The target is a cupin type-2 domain-containing protein, possibly a single domain of it.

Target sequence: MTYVHSRGEILVGKIIHYTQVPRVPVTNAHKTWIRVLISKDDGAITYIMRIFEIEPEGYIPRHKHPWEHEIFVLEGEGLITMDEEEHMVRAGMAVFIPPNVLHSYRNVGDGVWKFICTIPLFPTAPEEGK

Starting nanobody, numbered sequentially rather than by an antibody scheme: QVQLQESGGGLVQSGGSLRLSCAASRNILGTPSMGWYRQAPGNQRELVASIDREGDIEYVDSVKGRFTISRDIAENTVYLQMNSLNPEDTAVYYCKGMTADIFGVYFYWGKGTQVTVSS

A model of the two together, with the target as the first chain:
Amino acid sequence: MTYVHSRGEILVGKIIHYTQVPRVPVTNAHKTWIRVLISKDDGAITYIMRIFEIEPEGYIPRHKHPWEHEIFVLEGEGLITMDEEEHMVRAGMAVFIPPNVLHSYRNVGDGVWKFICTIPLFPTAPEEGK
Amino acid sequence: QVQLQESGGGLVQSGGSLRLSCAASRNILGTPSMGWYRQAPGNQRELVASIDREGDIEYVDSVKGRFTISRDIAENTVYLQMNSLNPEDTAVYYCKGMTADIFGVYFYWGKGTQVTVSS
Repeated sequence: MTYVHSRGEILVGKIIHYTQVPRVPVTNAHKTWIRVLISKDDGAITYIMRIFEIEPEGYIPRHKHPWEHEIFVLEGEGLITMDEEEHMVRAGMAVFIPPNVLHSYRNVGDGVWKFICTIPLFPTAPEEGK
Repeated sequence: QVQLQESGGGLVQSGGSLRLSCAASRNILGTPSMGWYRQAPGNQRELVASIDREGDIEYVDSVKGRFTISRDIAENTVYLQMNSLNPEDTAVYYCKGMTADIFGVYFYWGKGTQVTVSS
């Protein structure tokens, strides 16, 4: 059930089931979608909370950037590569990917691999307008 | 730089219909997710309907069966057909486009169009 603001009231925060947030295909990745659960559009000032859904055979290729990832695996299993080390992760595991570490994601299981990924909000980033 | 322009808003009596249009300045409708959002006075903006690149559609529960999102790729346009309107549908309606790559997600908003439903 979606919680929405009432007419004439100021409500603090946001409560939403993640499946009610539209998913967006990730270009430069394979069989990978993202849902932006909480962002600047909601009044967030510090973090962006996203959920990734990677279908079987899906992957996000090796890349790096100057911000970290804080990840919590919700469902399924997959391989996360950090530099030259591969790590199998599964539901219930937390993952920290430091800034500027080369990393990739690959779903090697039979089901959808879902994980929460939180990153810092950069006011000068080109990611959104309102 | 994608620019979005909404049209089709206005005044309508309860039970009436309106069709909103959102024209995109570039042909990227086949790639991004597109959606309609609305904001009533005193409320935060809420999702109404969305359609993604694969044509998968989502609606908020309050509009299911009354509103239909569609697109015309050749015209770079997304539509929202609104039927059986009631006063609670009164809001500014915004078109939103979203694209994503491995580095980030990028949002594009229209300027909005007013929909007013009188009793």

All structures and binding effects here were predicted from modelled interfaces, and none was measured.

## Glu54Tyr

Glu54, in the binder's CDR2, only grazed target Trp33. Adding Glu54Tyr was predicted to leave binding about the same. The new ring lay against target Pro25, as did binder Asp52. Aromatic rings generally suit proline, but this contact brought no evident gain, and the starting design remained the parent.

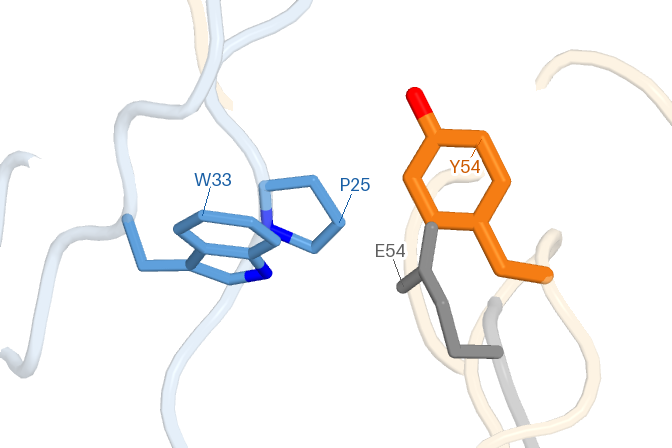
Glu54Tyr near target Pro25 and Trp33, with the old side chain in gray, the new one in orange and target residues in blue. Each close-up shows one of several predicted models, with close polar atoms joined by dashes; only those that persist from model to model count as bonds in the text.

## Gly104Arg

Gly104, in CDR3, had no consistent contact with the target. It was changed to arginine, with no net effect on predicted binding. The long side chain reached Pro126, near the target's C-terminus, but formed no salt bridge and was probably too peripheral to matter. The mutation was not kept.

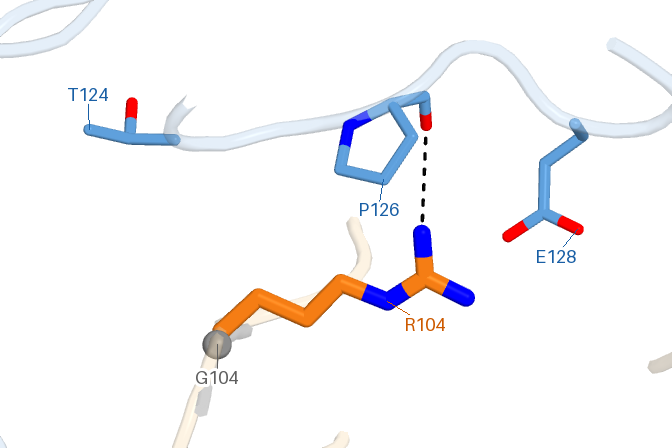
Gly104Arg with target Thr124, Pro126 and Glu128.

## Lys96Tyr/Asp101Asn/Phe103Lys

In CDR3, Lys96 formed a salt bridge with target Asp41, Asp101 skimmed target Val26, Thr27 and Asn28, and Phe103 brushed target His63, Lys64 and Trp67. The triple variant was predicted to be detrimental and was dropped. It could not be placed reliably on the target, so its contacts were unknown. Losing the salt bridge or putting a charge in place of the ring at 103 may have contributed, but the mutations could not be separated.

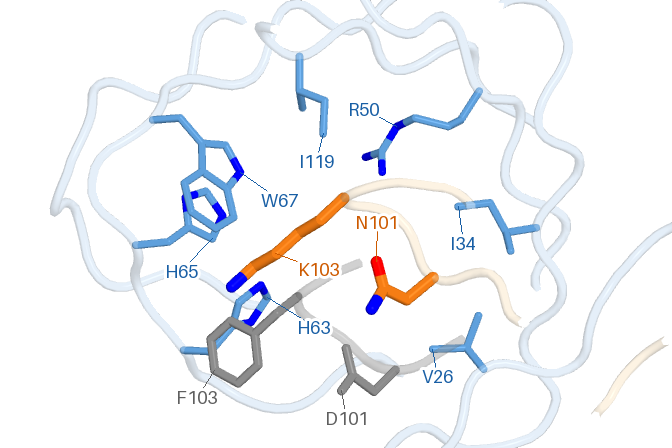
Phe103Lys and Asp101Asn laid onto the parent's pose, with target Val26, His63, His65 and Trp67 among the residues drawn.

## Pro32Asn

Pro32, in CDR1, made no lasting contact with the target. Introducing Pro32Asn was expected to tighten binding, and this variant became the parent. Asn32 made no lasting contact either, although the binder settled into a different position. The contacts did not explain the gain; releasing proline's constraint on the backbone may have let the loop sit more favorably.

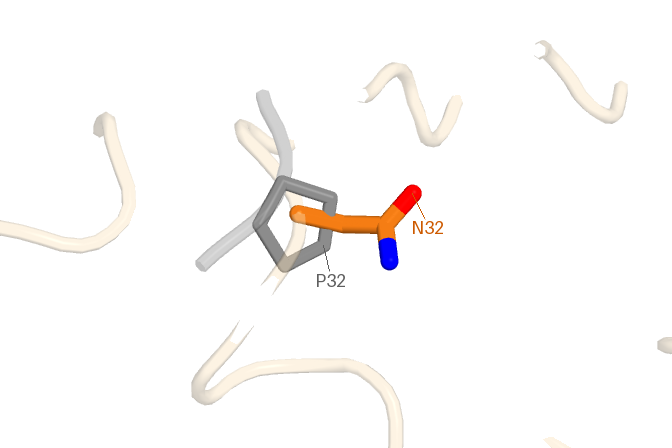
Pro32Asn, with no target residue close enough to be drawn.

## Phe107Asp

Phe107, in CDR3, rested against target Asp41 and Gly129. Replacing it with aspartate impaired predicted binding, and the parent was retained. The new carboxylate sat close to target Asp41, which lost both its salt bridge with binder Lys96 and its contact with framework Trp109. Binder Ile102 gained a backbone hydrogen bond to target Asn28, and binder Phe103 moved from target His63 to Trp67. Removing the ring and bringing like charges together probably outweighed these adjustments.

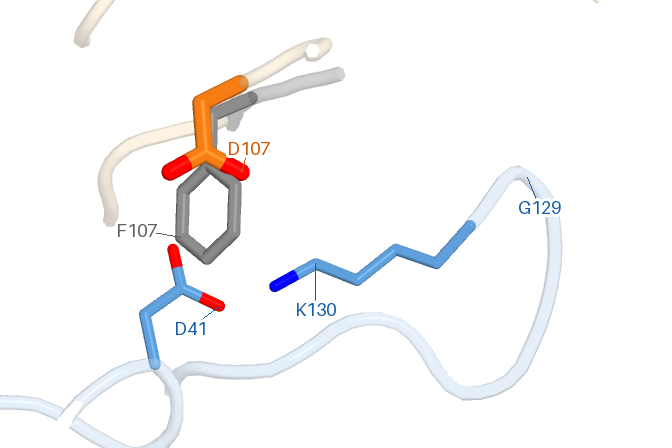
Phe107Asp with target Asp41, Gly129 and Lys130.

## Met98Val/Asp101Asn/Phe103Tyr

Within CDR3, Met98 lay against target Val24, Asp101 grazed target Val26 and Thr27, and Phe103 met target His63. The computed effect of this variant was inconsequential, and it was not carried forward. Val98 preserved the nonpolar contact with Val24, Asn101 stayed marginal, and Tyr103 leaned on target His65. Binder Lys96 and Trp109 both lost hold of target Asp41, so either those contacts were worth little here or the mutations compensated for them.

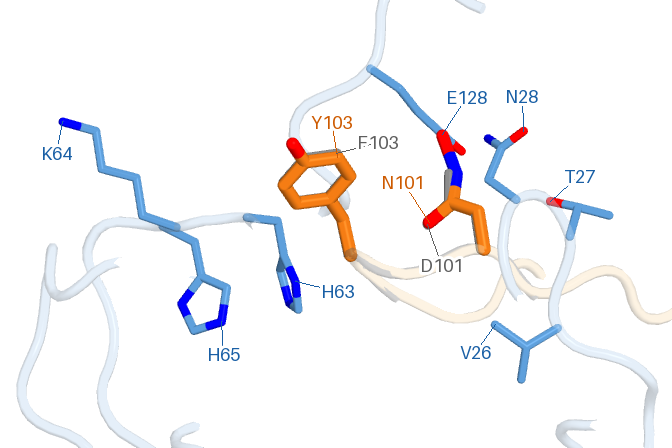
Phe103Tyr and Asp101Asn with target Val26 to Asn28 and His63 to His65.

## Asp101Ile/Ile102Asn

Asp101 lay at the edge of target Val26 and Thr27, while its CDR3 neighbor Ile102 nestled among target Asn28, Ile60 and His63. Adding Asp101Ile/Ile102Asn was predicted to make binding far weaker, and the pair was discarded. No dependable binding geometry emerged. A plausible cause was the exchange of a well-seated hydrophobic side chain at 102 for an amide, which is costly to bury without hydrogen-bond partners. Asp101Ile could also have contributed.

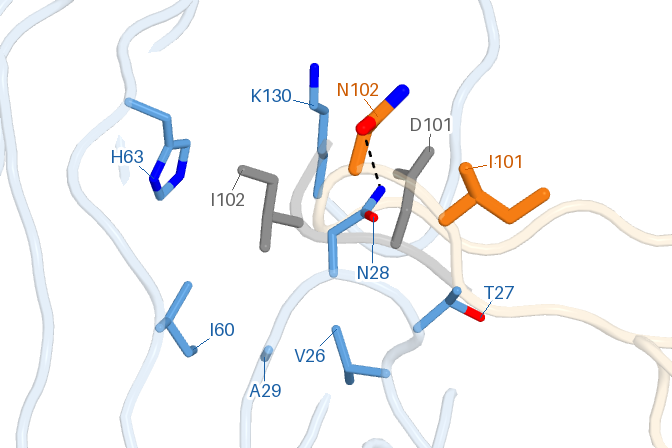
Ile102Asn and Asp101Ile with target Val26 to Ala29, Ile60 and His63.

## Ser33Asn/Phe107Glu

Binder Ser33, in CDR1, lightly touched target Val24 and Pro25, and Phe107 lay against target Asp41 and Gly129. Changing both impaired modelled binding, so the parent stood. Asn33 hydrogen-bonded to the backbone of target Arg23 and contacted Val24. Glu107, however, placed a negative charge beside target Asp41, and the salt bridge from binder Lys96 disappeared. The resemblance to Phe107Asp pointed to position 107 as the likelier cause.

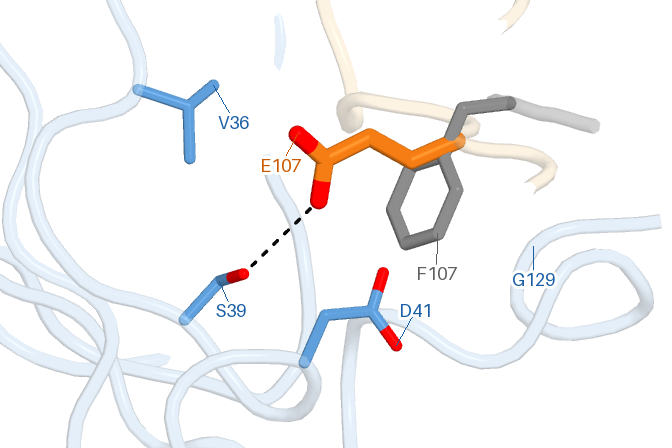
Phe107Glu with target Val36, Ser39, Asp41 and Gly129.

## Ser33Leu/Glu54Tyr

Binder Ser33 was only in glancing contact with target Val24 and Pro25, and Glu54 had no regular partner in this parent. The double variant was predicted to be beneficial and became the new parent. Leu33 fitted against target Pro22 and Val24, while Tyr54 covered Pro25. In CDR3, Ile102 gained a backbone hydrogen bond to target Asn28, and Phe103 traded target His63 for Trp67.

Both new side chains offered nonpolar surface to a target loop rich in proline and valine, which probably explained the gain. Glu54Tyr had been neutral alone in the starting design, hinting at a role for Leu33, but the leucine was not tested separately.

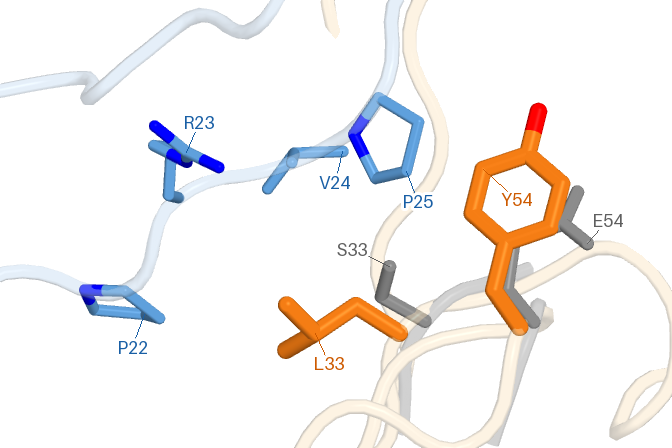
Ser33Leu and Glu54Tyr with target Pro22, Arg23, Val24 and Pro25.

## Leu33Ile/Met98Thr/Phe107Asn

Binder Leu33 contacted target Pro22 and Val24, Met98 shared Val24, and Phe107 rested on target Asp41. Together, the mutations were expected to weaken binding, and none was kept. The binder moved, leaving Ile33 on Val24 and Pro25, Thr98 on Val24, and Asn107 without a stable partner. Binder Ala100 slid from target Val26 to Val24, and Ile102 and Phe103 gained backbone hydrogen bonds to target Arg50. Framework Leu47 left target Pro22, and the Lys96 salt bridge broke. Losing the ring at 107 may again have mattered, though the other mutations could have shared the blame.

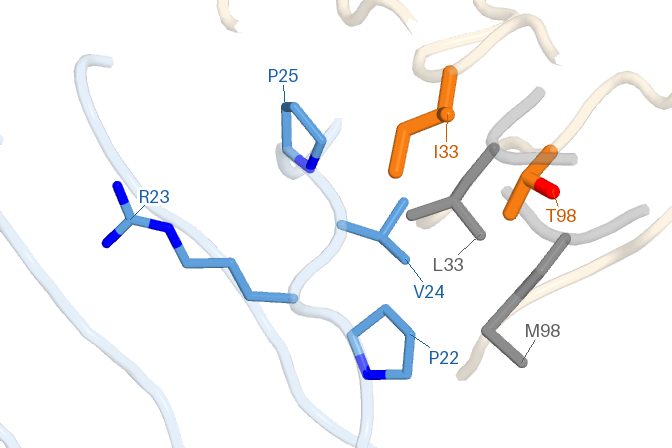
Leu33Ile and Met98Thr with target Pro22 through Pro25.

## Met98Val/Phe103Tyr/Gly104Arg

In the parent's CDR3, Met98 touched target Val24, Phe103 lay against target His65 and Trp67, and Gly104 had no consistent contact. Changing all three brought a large enhancement in predicted binding, and the variant took over as parent.

Val98 stayed on Val24, Tyr103 met target His63 and His65, and Arg104 found no lasting partner. The binder also repositioned, so that Asn32 in CDR1 lay against target Pro25 and hydrogen-bonded to its backbone and to Thr27. The Lys96 salt bridge was lost, as were binder Ala100's contact with target Val26 and binder Ile102's hydrogen bond to target Asn28.

Each mutation had appeared in a neutral variant before. The gain therefore seemed to depend on the combination or on the updated parent, perhaps through a position that let Asn32 engage.

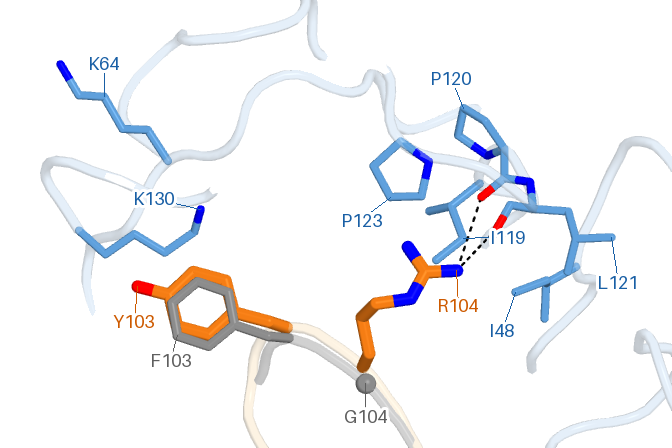
Phe103Tyr and Gly104Arg with nearby target residues including Ile48, Lys64, Ile119 and Leu121.

## Leu33Ser/Phe107Ile

Binder Leu33 now sat on target Val24, and Phe107 spanned target Val36 and Asp41. The Leu33Ser/Phe107Ile variant was computed to be strongly detrimental and was set aside. Ser33 still touched Val24, but Ile107 hardly reached Asp41 and no longer met Val36. Binder Asn32 also lost its packing and hydrogen bonds at target Pro25 and Thr27. Smaller side chains at both sites may have undermined the fit that held Asn32 in place, though their shares were unresolved.

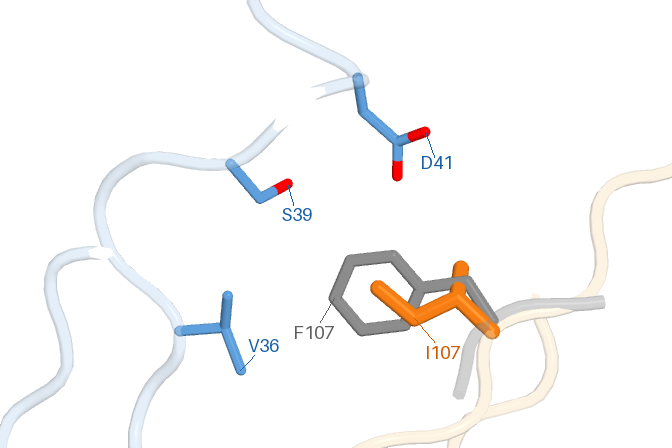
Phe107Ile with target Val36, Ser39 and Asp41.

## Leu29Ser

Leu29, in CDR1, had no persistent contact with the target. Adding Leu29Ser was predicted to make little difference to binding, and the parent was unchanged. Ser29 likewise stayed clear of the target. Binder Asn32 lost its packing against target Pro25 but kept its hydrogen bonds, suggesting that these were the more useful part of its contribution.

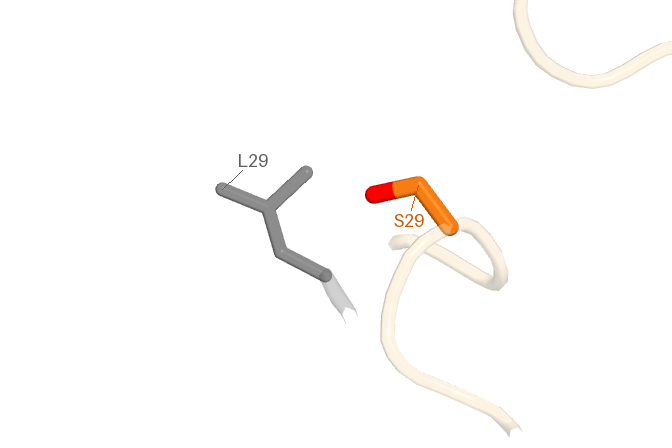
Leu29Ser, with no target residue near enough to be shown.

## Ala100Arg/Ile102Leu/Arg104Ser

In CDR3, the backbone of Ala100 was hydrogen-bonded to target Thr27, Ile102 sat among target Asn28, Ala29, Ile60, Pro61 and His63, and Arg104 had no fixed partner. Mutating all three severely impaired predicted binding, and the variant was dropped. The model found no convincing placement for it. Arginine may have been too bulky where the two backbones met, or leucine may have fitted isoleucine's site poorly; an effect of Arg104Ser could not be excluded.

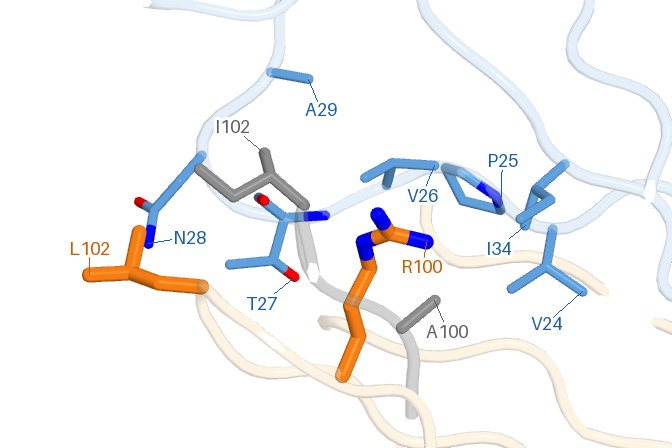
Ile102Leu and Ala100Arg laid onto the parent's pose, with target Val24 to Ala29 and Ile34.

## Phe107Lys

Binder Phe107 lay across target Val36 and Asp41. The Phe107Lys variant was predicted to be detrimental and was not adopted. Lys107 did form a salt bridge with Asp41, and binder Tyr103 gained contact with target Trp67. However, the Val36 contact went, along with binder Trp109's hydrogen bond to Asp41 and binder Ile102's contact with target Ala29. Since acidic, neutral and basic replacements had all appeared in poorer variants, the ring's broad surface seemed more valuable here than a complementary charge.

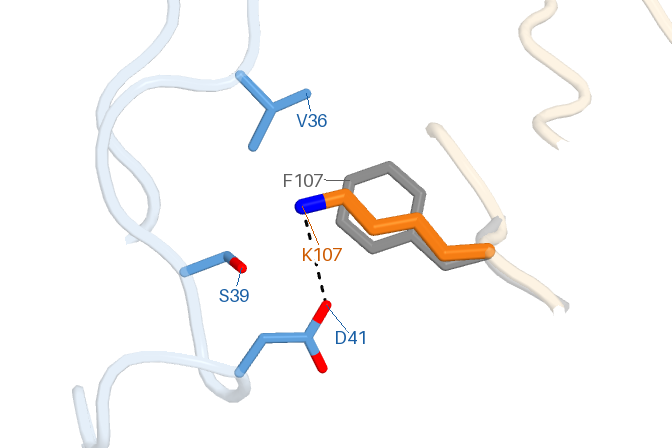
Phe107Lys with target Val36, Ser39 and Asp41.

## Tyr54Phe/Asp101Asn

Tyr54, in CDR2, contacted target Pro25 and Trp33, while Asp101, in CDR3, lay against target Thr27. Introducing Tyr54Phe/Asp101Asn was expected to leave binding much as it was, and the parent was kept. Phe54 held Pro25 but not Trp33, and Asn101 only skimmed target Val26 and Thr27. Neither the hydroxyl at 54 nor the charge at 101 appeared essential.

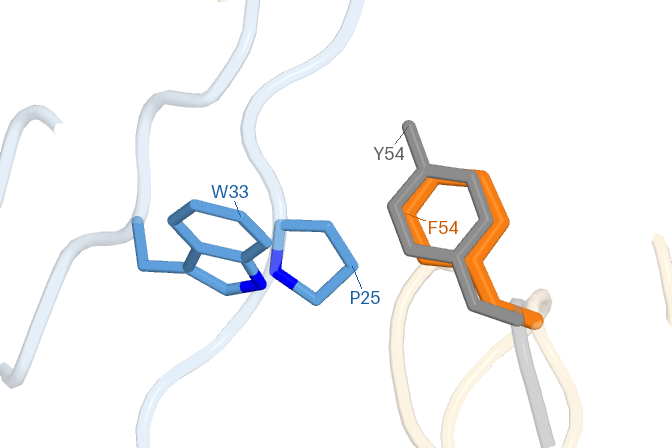
Tyr54Phe with target Pro25 and Trp33.

## Glu58Asp

Glu58, in CDR2, just brushed target Pro22. Shortening it to aspartate had no net effect on predicted binding, and the mutation was not retained. Asp58 no longer reached the target consistently, and binder Tyr54 lost contact with target Trp33. Both contacts were probably peripheral.

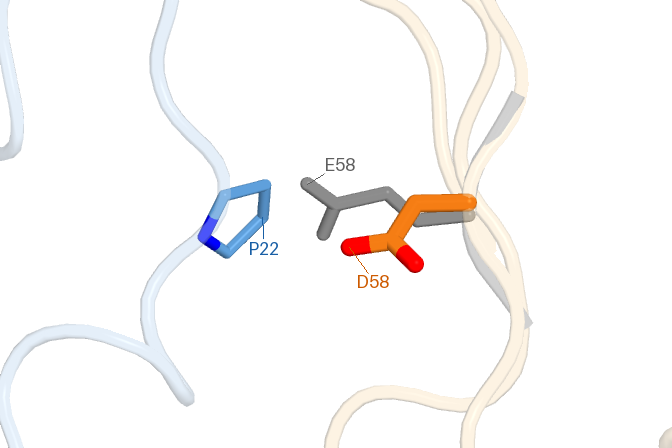
Glu58Asp with target Pro22.

## The resulting design

The best design carried Pro32Asn/Ser33Leu/Glu54Tyr/Met98Val/Phe103Tyr/Gly104Arg. It was predicted to bind far better than the starting nanobody, with a confidently modelled interface.

Final sequence: QVQLQESGGGLVQSGGSLRLSCAASRNILGTNLMGWYRQAPGNQRELVASIDRYGDIEYVDSVKGRFTISRDIAENTVYLQMNSLNPEDTAVYYCKGVTADIYRVYFYWGKGTQVTVSS

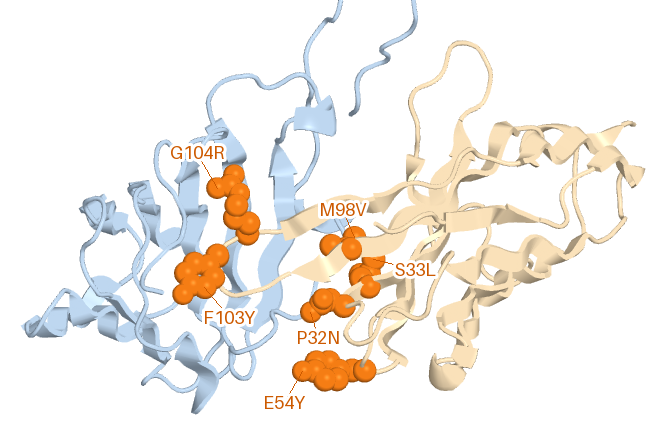
The whole final complex, with the target in pale blue, the binder in pale orange and side chains that differ from the start as orange spheres.

## What the predictions favored

Along the target loop from Pro22 to Thr27, the predictions favored nonpolar cover combined with hydrogen bonding. Binder Leu47 and Ser50 met Pro22, Leu33 and Val98 covered Val24, and Asp52, Arg53 and an aromatic residue at 54 surrounded Pro25. A small polar side chain suited binder position 32, where asparagine joined Arg53 and the backbone of Ala100 in hydrogen-bonding to target Thr27.

In CDR3, the models favored Ile102 against target Asn28, Ala29, Ile60, Pro61 and His63, and an aromatic residue at 103 beside target His63 and His65. Binder Val105 supplied nonpolar contact with target Ile34 and Val36, Phe107 spanned Val36 and Asp41, and Trp109 hydrogen-bonded to Asp41. The salt bridge from binder Lys96 was dispensable, and binder positions 29, 58 and 101 tolerated serine, aspartate and asparagine, respectively.

The predictions argued most consistently against replacing Phe107, whether with an acid that faced target Asp41 or a lysine that paired with it. They also discouraged bulk at binder position 100, any change to Ile102 and a return to serine at 33, although those warnings came only from variants with several mutations.